The target, Killer protein from Betaproteobacteria: MVKTFRHKGLQKFFESGSLAGVQPHHAARLRMQLAALDTAQEIEDMSIPGFRLHPLKGREKGRWSIWVNGSWRLTFEFRDGDAYVLDYEDYH

The starting binder, an antibody Fv: VH: QVQLVQSGAEVKKPGSSVKVSCKAFGGSISSFSISWVRQAPGQGLEWMGRIISSLDTINYAQKFQGRVTLIADKSTNTAYMELSSLRSEDTAVYYCAGFNNFLVDGPGSIWGQGTMVTVSS VL: DIQMTQSPSSLSASVGDRVTITCRASQGIDDDLAWYQQKPEKAPKSLIYAASILASGVPSRFSGSGSGTDFTLTISSLQPEDFATYYCQQNDSTPSTFGGGTKVEIK

Co-folded model of the target and the binder:
Amino acid sequence: MVKTFRHKGLQKFFESGSLAGVQPHHAARLRMQLAALDTAQEIEDMSIPGFRLHPLKGREKGRWSIWVNGSWRLTFEFRDGDAYVLDYEDYH
Amino acid sequence: QVQLVQSGAEVKKPGSSVKVSCKAFGGSISSFSISWVRQAPGQGLEWMGRIISSLDTINYAQKFQGRVTLIADKSTNTAYMELSSLRSEDTAVYYCAGFNNFLVDGPGSIWGQGTMVTVSS
Amino acid sequence: DIQMTQSPSSLSASVGDRVTITCRASQGIDDDLAWYQQKPEKAPKSLIYAASILASGVPSRFSGSGSGTDFTLTISSLQPEDFATYYCQQNDSTPSTFGGGTKVEIK
């Protein structure tokens, strides 16, 4: 289950479908990725082709990253079937 | 397809409480933002509150603060709206409406069929 | 609270007409506006979310536009089944609020 957000625009997108805080051309992919996160029971369920799932290091240790498009990533913590502290980031 | 099915019509006395249920079929209630909306006879739609159980978020319209309680029960796949201290102006059809951004056919709202609550002596 | 002012309150139109309904928010709500259709003694039905995205199963003659404070629902060629009351709703701020409704009637 998706539980908490760091990114407010992504949270609005989750709650009401508003595109104001996300890149509009990412909408379909973000829906697919958020749906997968909401149903995942183990982190390995997110090892979907094209998502490029990997753990983050350093100050982001304990978080995971999946690739949205270009330099954009969806990042999160995952434990006990739930996703926390979701962020939507441009990694130029 | 996901459906929301509400409990049947109720006739209540002033000062009592009513608890309307909204059961999800074909999907989990936890996947939805559940809003409660009422409509008095011949009137428009009035938002009462919203519960997002996955986010542990509940918001009430100030008009109903202290009288309305929203509950989502994952084990029975049912949302509830309880309204206390009923008065005649609470006579209305009460709807639950679920929004989900992740439906197979794209984002959408699913509405229950409505529950008539009549408050009379 | 954000007031939603919907215009007109009612209109009469013929089958085939282009119908335009407006909704104005008392403050900016980005694109966080939905449109609903309601027929007598029925639950509302979703038409549009995020100002312009058609809900599943809604005919393409319905379209929505706008952002910020001014929003429009358009029916490009009115059909017999489109005679109903239409509501806008903002979801940008709590409490969420509805417009007063627009009743579309047969001329």

The site combined the target's first few residues, a helix and loop spanning K12 to A20, and a second helix carrying R31, L34, A35 and D38. The heavy chain met the N-terminus and both helices, while the light chain lay along K12 to A20. Antibody positions are numbered sequentially along each chain.

All structures and changes in binding described here come from computation, not experiment. Each step made one or two substitutions in the incumbent, the best design up to that point.

## Step 1: heavy S30M + F99N

Heavy S30, in CDR-H1, rested against target M1, and heavy F99, in CDR-H3, against target E15 and S16. With both replaced, the design ranked far lower, and the model could not place it reliably. Trading a broad ring for a small polar amide may have removed support, but the longer methionine could also have been responsible.

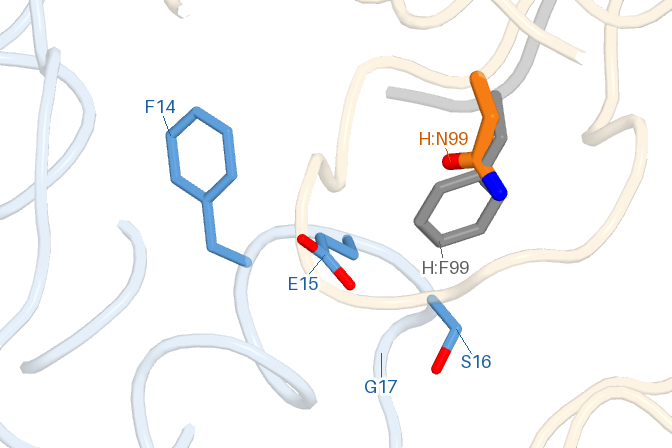
Heavy F99N laid onto the earlier pose near target F14 to G17, with the old side chain gray, the new one orange and the target blue. Each close-up shows one of several predicted models, with close polar atoms joined by dashes; the text follows the consensus of the predictions, so the two can differ.

## Step 2: heavy F99S + light D32S

Heavy F99 was substituted again, alongside light D32 in CDR-L1, which hydrogen-bonded to target S16 and touched S18. The modelled interface deteriorated. Heavy S99 made no consistent contact, and light S32 only grazed the target. Heavy N101 also lost its hydrogen bonds to target F13 and R31. New contacts with target F14 and S16 apparently did not compensate, though neither serine can be blamed alone.

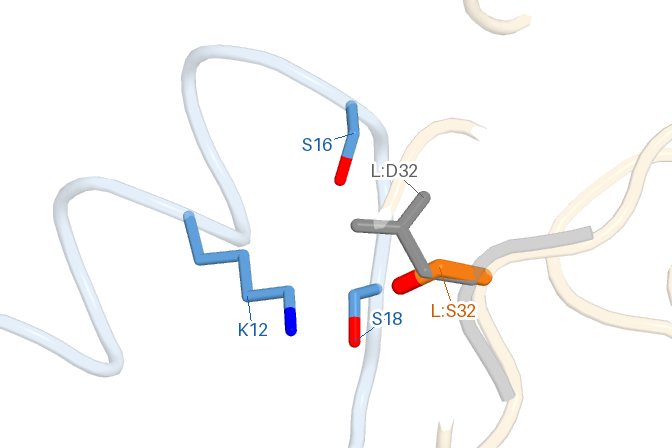
Light D32S beside target K12, S16 and S18.

## Step 3: light D31Q

Light D31, in CDR-L1, hydrogen-bonded to target S18 and the backbone of L19. Glutamine made the design much less likely to bind, by the model, and no dependable pose emerged. A short carboxylate is well suited to accepting hydrogen bonds from a loop, and the longer, neutral amide probably could not reproduce that geometry.

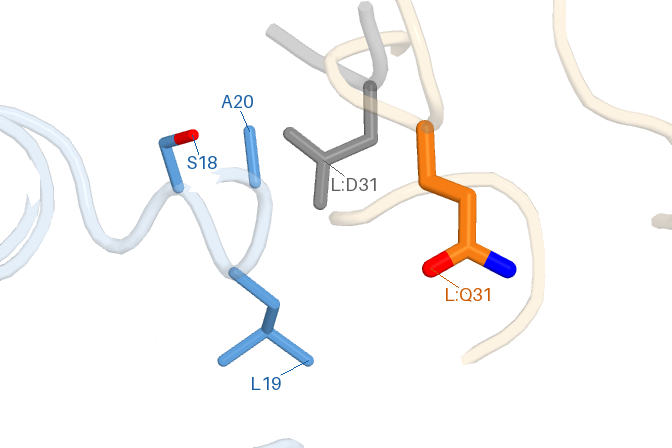
Light D31Q beside target S18, L19 and A20.

## Step 4: heavy F99R + light N91Q

This pair replaced the heavy F99 ring over target E15 and S16, and lengthened light N91, a CDR-L3 residue that just brushed S16. The ranking was essentially unchanged, so the incumbent stayed. Heavy R99 kept contact with target S16 and hydrogen-bonded to the F14 backbone, while light Q91 remained marginal. Heavy N101 and P107 lost contact with target R31, so gains and losses may have cancelled.

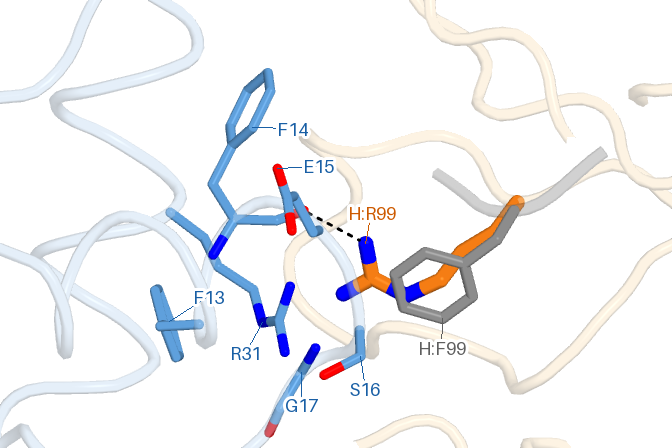
Heavy F99R with target F13 to G17 and R31.

## Step 5: light A50Q

Light A50, in CDR-L2, sat at the fringe of target G17 and S18. The variant ranked much lower and had no trustworthy pose. Alanine's faint contact may have concealed a tight space, with too little room for glutamine against the loop.

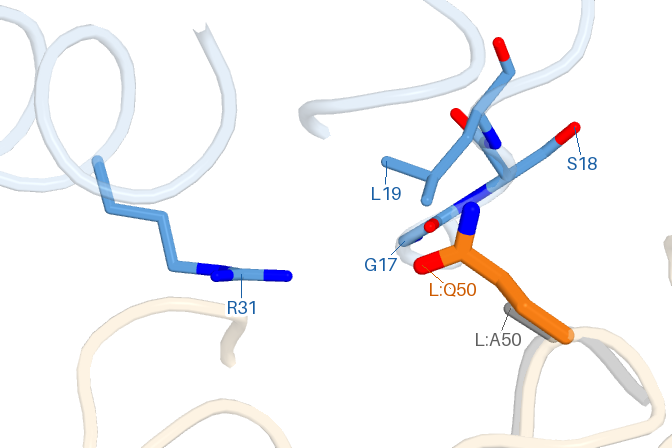
Light A50Q laid onto the earlier pose near target G17, S18, L19 and R31.

## Step 6: heavy L55Y + light D31Y

Heavy L55, in CDR-H2, nestled among target K3, F5, F14 and E15, while light D31 held the loop at S18 and L19. With tyrosine at both, the modelled interface deteriorated sharply and the placement became uncertain. Either bulky ring could have disrupted a close fit.

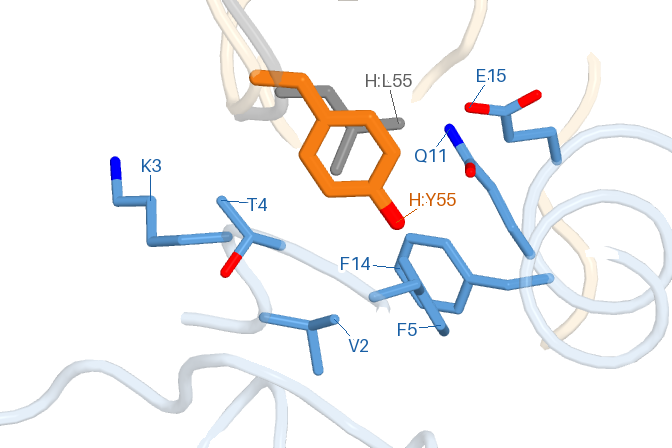
Heavy L55Y among target V2 to F5, Q11, F14 and E15.

## Step 7: heavy P107F

Heavy P107, in CDR-H3, leaned on target R31. Phenylalanine ranked higher, and this variant became the incumbent. The new ring had no consistent contact with the target, although heavy S54 gained a hydrogen bond to the target V2 backbone. Removing proline's constraint may have let the loop settle differently, but the local contacts do not explain the gain.

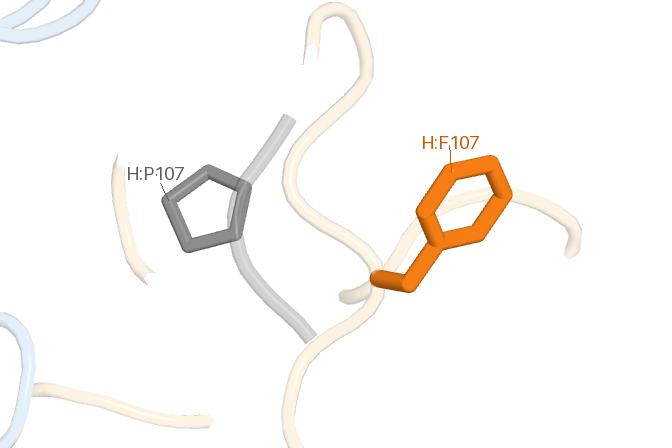
Heavy P107F, with the old binder laid onto the new pose and no target residue near enough to draw.

## Step 8: light I53N

In the incumbent, light I53 of CDR-L2 lay against target L19. By the model, the asparagine variant was far less likely to bind. It scarcely reached L19, and although light Y49 gained a hydrogen bond to target R31, heavy N101 lost its backbone bond to that residue. The exposed leucine probably needs a hydrophobic partner.

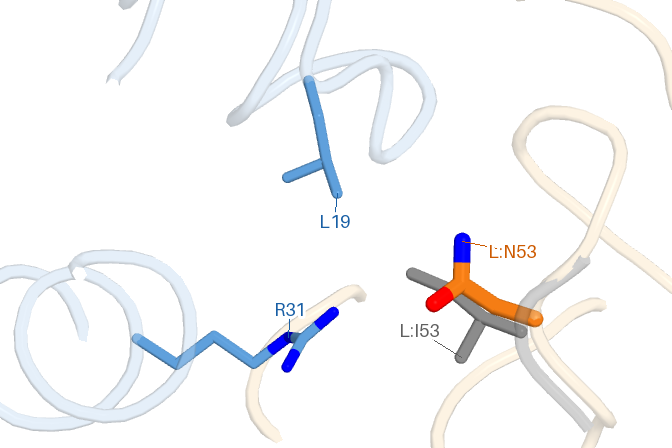
Light I53N with target L19 and R31.

## Step 9: heavy L55V

This substitution shortened heavy L55, which touched target K3, F5, F14 and E15. The design ranked lower. Valine retained only K3, suggesting that it was too short to reach the two phenylalanines.

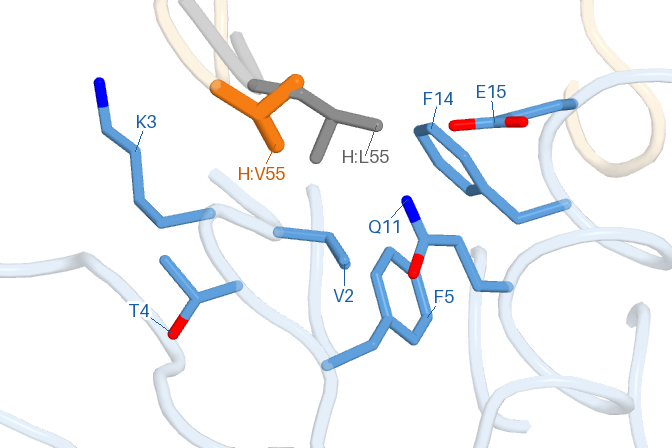
Heavy L55V among target V2 to F5, Q11, F14 and E15.

## Step 10: heavy L55F

The same leucine, with the same partners, was next enlarged to phenylalanine. The modelled interface deteriorated severely, and the ring kept only target F14. Together with the valine and tyrosine variants, this suggests a pocket that selects for shape as well as hydrophobicity.

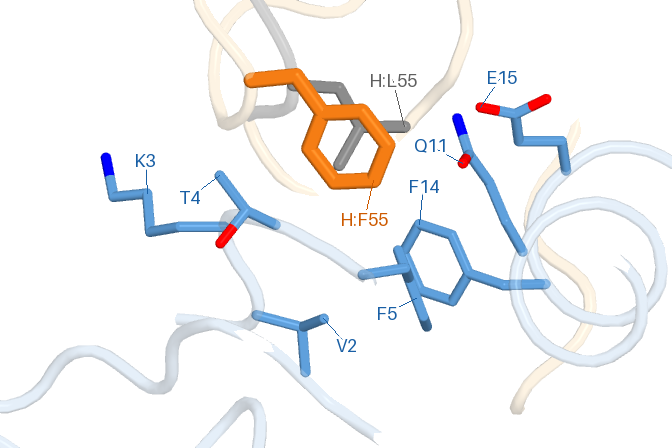
Heavy L55F among target V2 to F5, Q11, F14 and E15.

## Step 11: heavy S54W

Heavy S54, in CDR-H2, hydrogen-bonded to the backbone of target V2. Tryptophan sent the design far down the ranking, with no convincing pose. The large indole may have crowded the target's N-terminus, besides removing the serine hydroxyl.

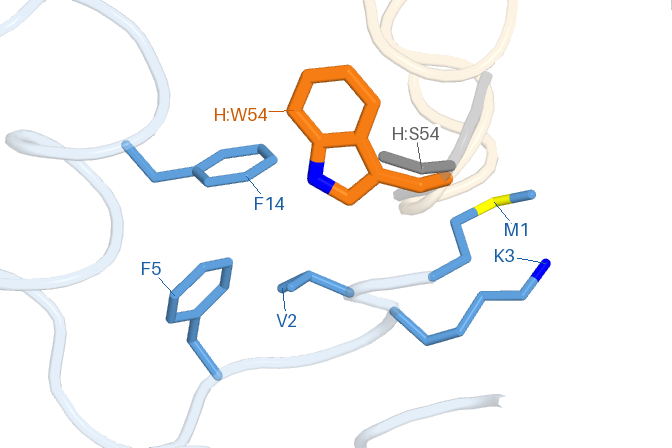
Heavy S54W laid onto the earlier pose near target M1, V2, K3, F5 and F14.

## Step 12: light Y49F

Light Y49, a framework residue, lay over target G17. Removing its hydroxyl left the design about as likely to bind, by the model, and the incumbent was retained. Phenylalanine kept the G17 contact, and heavy F107 picked up one with target R31. The hydroxyl appears to have been dispensable.

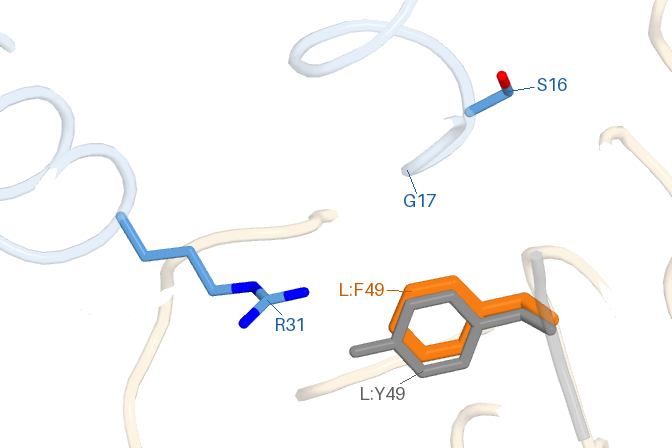
Light Y49F with target S16, G17 and R31.

## Step 13: light D32H

Light D32 still hydrogen-bonded to target S16 and touched S18. With histidine there, the design ranked lower. The ring contacted target K12 and S18 and hydrogen-bonded to S18 instead of S16. Its bulk may have been awkward so close to the loop, despite the new contacts.

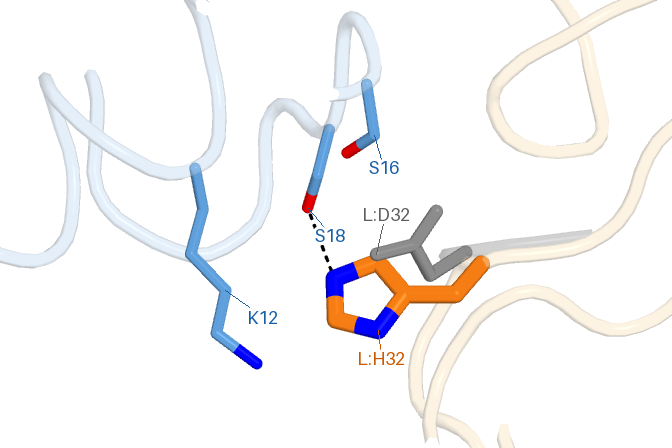
Light D32H beside target K12, S16 and S18.

## Step 14: heavy F99Y + F102P

Heavy F99 now covered target E15 to G17, while heavy F102, also in CDR-H3, spread across target F14, R31, L34, A35 and D38. The double substitution was much less likely to bind, by the model, and its position could not be resolved. Proline may have bent the loop and emptied a hydrophobic patch, though the added hydroxyl at heavy 99 cannot be ruled out.

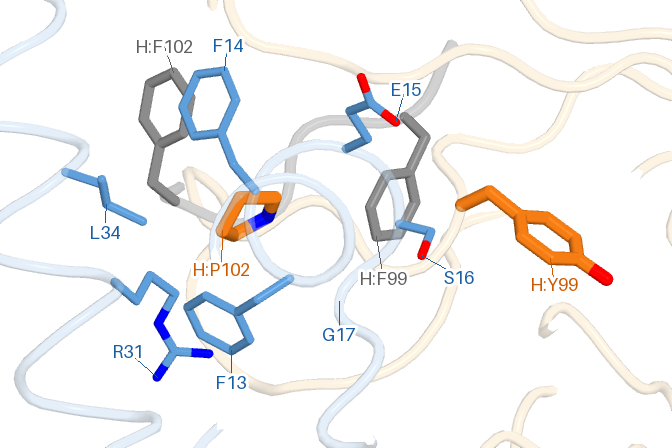
Heavy F99Y + F102P with target F13 to G17, R31 and L34.

## Step 15: heavy F102L

Heavy F102 was changed alone, at its seat between target F14 and the second helix. The modelled interface improved, and leucine was carried forward with heavy F107. It kept target F14, L34, A35 and D38, although the R31 contact dropped out, as did heavy S54's bond to target V2 and heavy F99's contact with G17. A smaller, more flexible hydrophobe may simply have fitted this patch better.

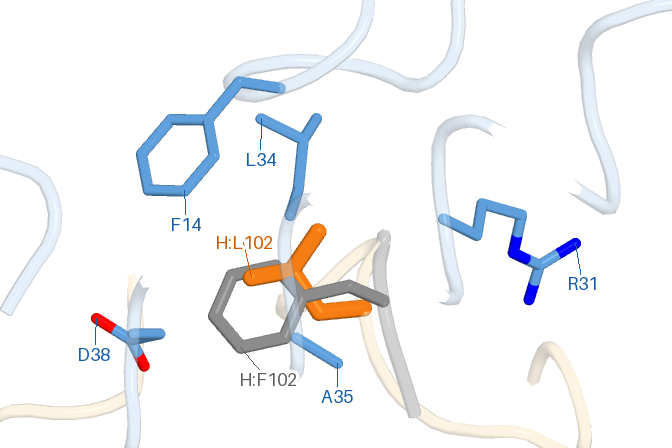
Heavy F102L with target F14, R31, L34, A35 and D38.

## Step 16: heavy L103I + light D31P

Heavy L103, in CDR-H3, only skimmed target R31, whereas light D31 bonded to target S18 and L19. This pair ranked far lower and yielded no credible pose. Proline cannot supply aspartate's side-chain hydrogen bonds, and the result echoed the other light D31 variants, but isoleucine's share is unknown.

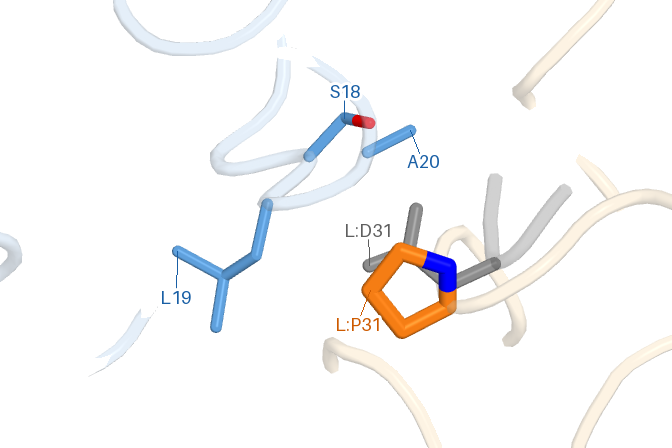
Light D31P beside target S18, L19 and A20.

## Step 17: heavy N101W

Heavy N101, in CDR-H3, hydrogen-bonded to the target F13 backbone, touched G17, and bonded to R31 through its own backbone. Tryptophan brought a large deterioration in the modelled interface. It lay against target F14, R31 and L34 without those hydrogen bonds, and neighbouring heavy L102 lost target D38. Extra hydrophobic surface was apparently a poor exchange for a compact polar anchor.

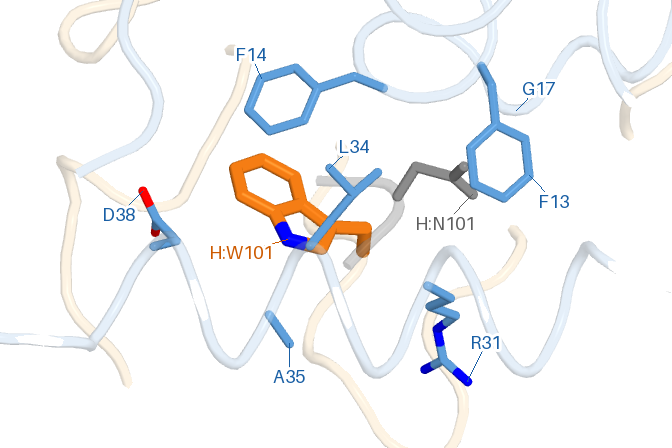
Heavy N101W with target F13, F14, G17, R31, L34, A35 and D38.

## Step 18: heavy D56G + light D32G

Heavy D56, in CDR-H2, had no lasting target contact, while light D32 met target S16 and S18. With two glycines, the design was more likely to bind, by the model, and became the incumbent. Neither glycine made a consistent contact, so the contacts do not explain the gain. Less negative charge near target E15 or greater loop freedom might have helped, but neither substitution can be credited alone.

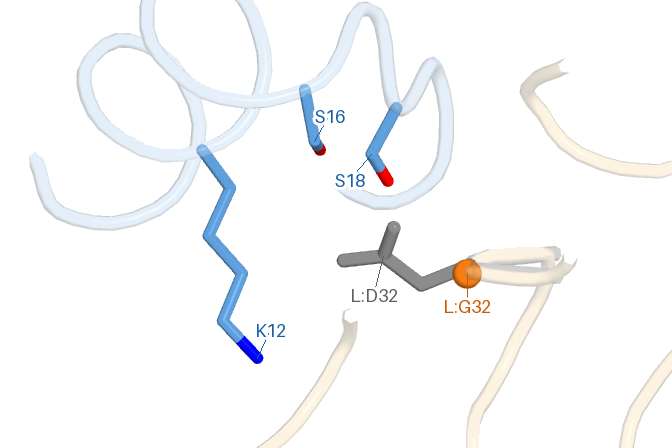
Light D32G beside target K12, S16 and S18.

## The resulting design

The best design overall carried heavy D56G + F102L + P107F and light D32G: VH: QVQLVQSGAEVKKPGSSVKVSCKAFGGSISSFSISWVRQAPGQGLEWMGRIISSLGTINYAQKFQGRVTLIADKSTNTAYMELSSLRSEDTAVYYCAGFNNLLVDGFGSIWGQGTMVTVSS VL: DIQMTQSPSSLSASVGDRVTITCRASQGIDDGLAWYQQKPEKAPKSLIYAASILASGVPSRFSGSGSGTDFTLTISSLQPEDFATYYCQQNDSTPSTFGGGTKVEIK

It ranked far higher than the start, and its interface was predicted with confidence. Of the four new residues, only heavy L102 consistently touched the target, now including R31 again.

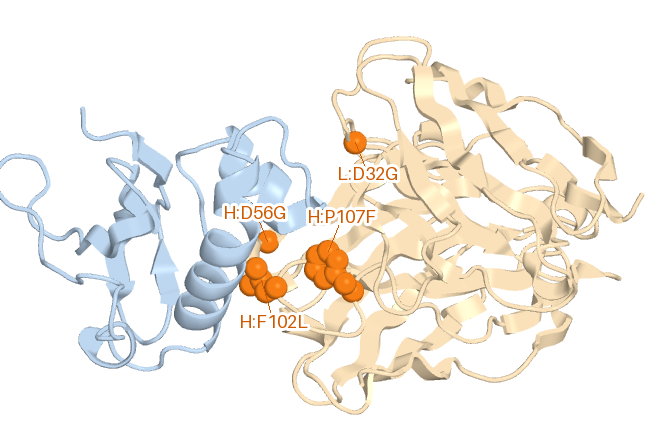
The final complex, with the target pale blue, the binder pale orange and the substituted side chains as orange spheres.

## What this target wants

The predictions favor two leucines around target F14: heavy L55, which also reaches K3, F5 and E15, and heavy L102, which faces the second helix. Phenylalanine did worse at both positions, and valine fell short at heavy 55. Heavy I52 and F99 cover target E15, with F99 extending to S16. Arginine was tolerated at heavy 99 in one pair, while pairs with small polar residues or tyrosine there fared poorly.

They also favor compact hydrogen-bonding residues, with heavy N101 bridging target F13 and R31 and light D31 holding S18 and L19. Light D92 supplies a salt bridge to target K12, and light D30 rests on A20, though neither was varied. Target L19 appears to prefer a hydrophobic neighbour at light 53.

The changes to avoid, by the model, are added bulk at heavy 54, heavy 101, light 32 or light 50, and any loss of light D31. Away from the anchors, the predictions favor phenylalanine at heavy 107 and the glycine pair at heavy 56 and light 32, even though these made no consistent contact in the final complex.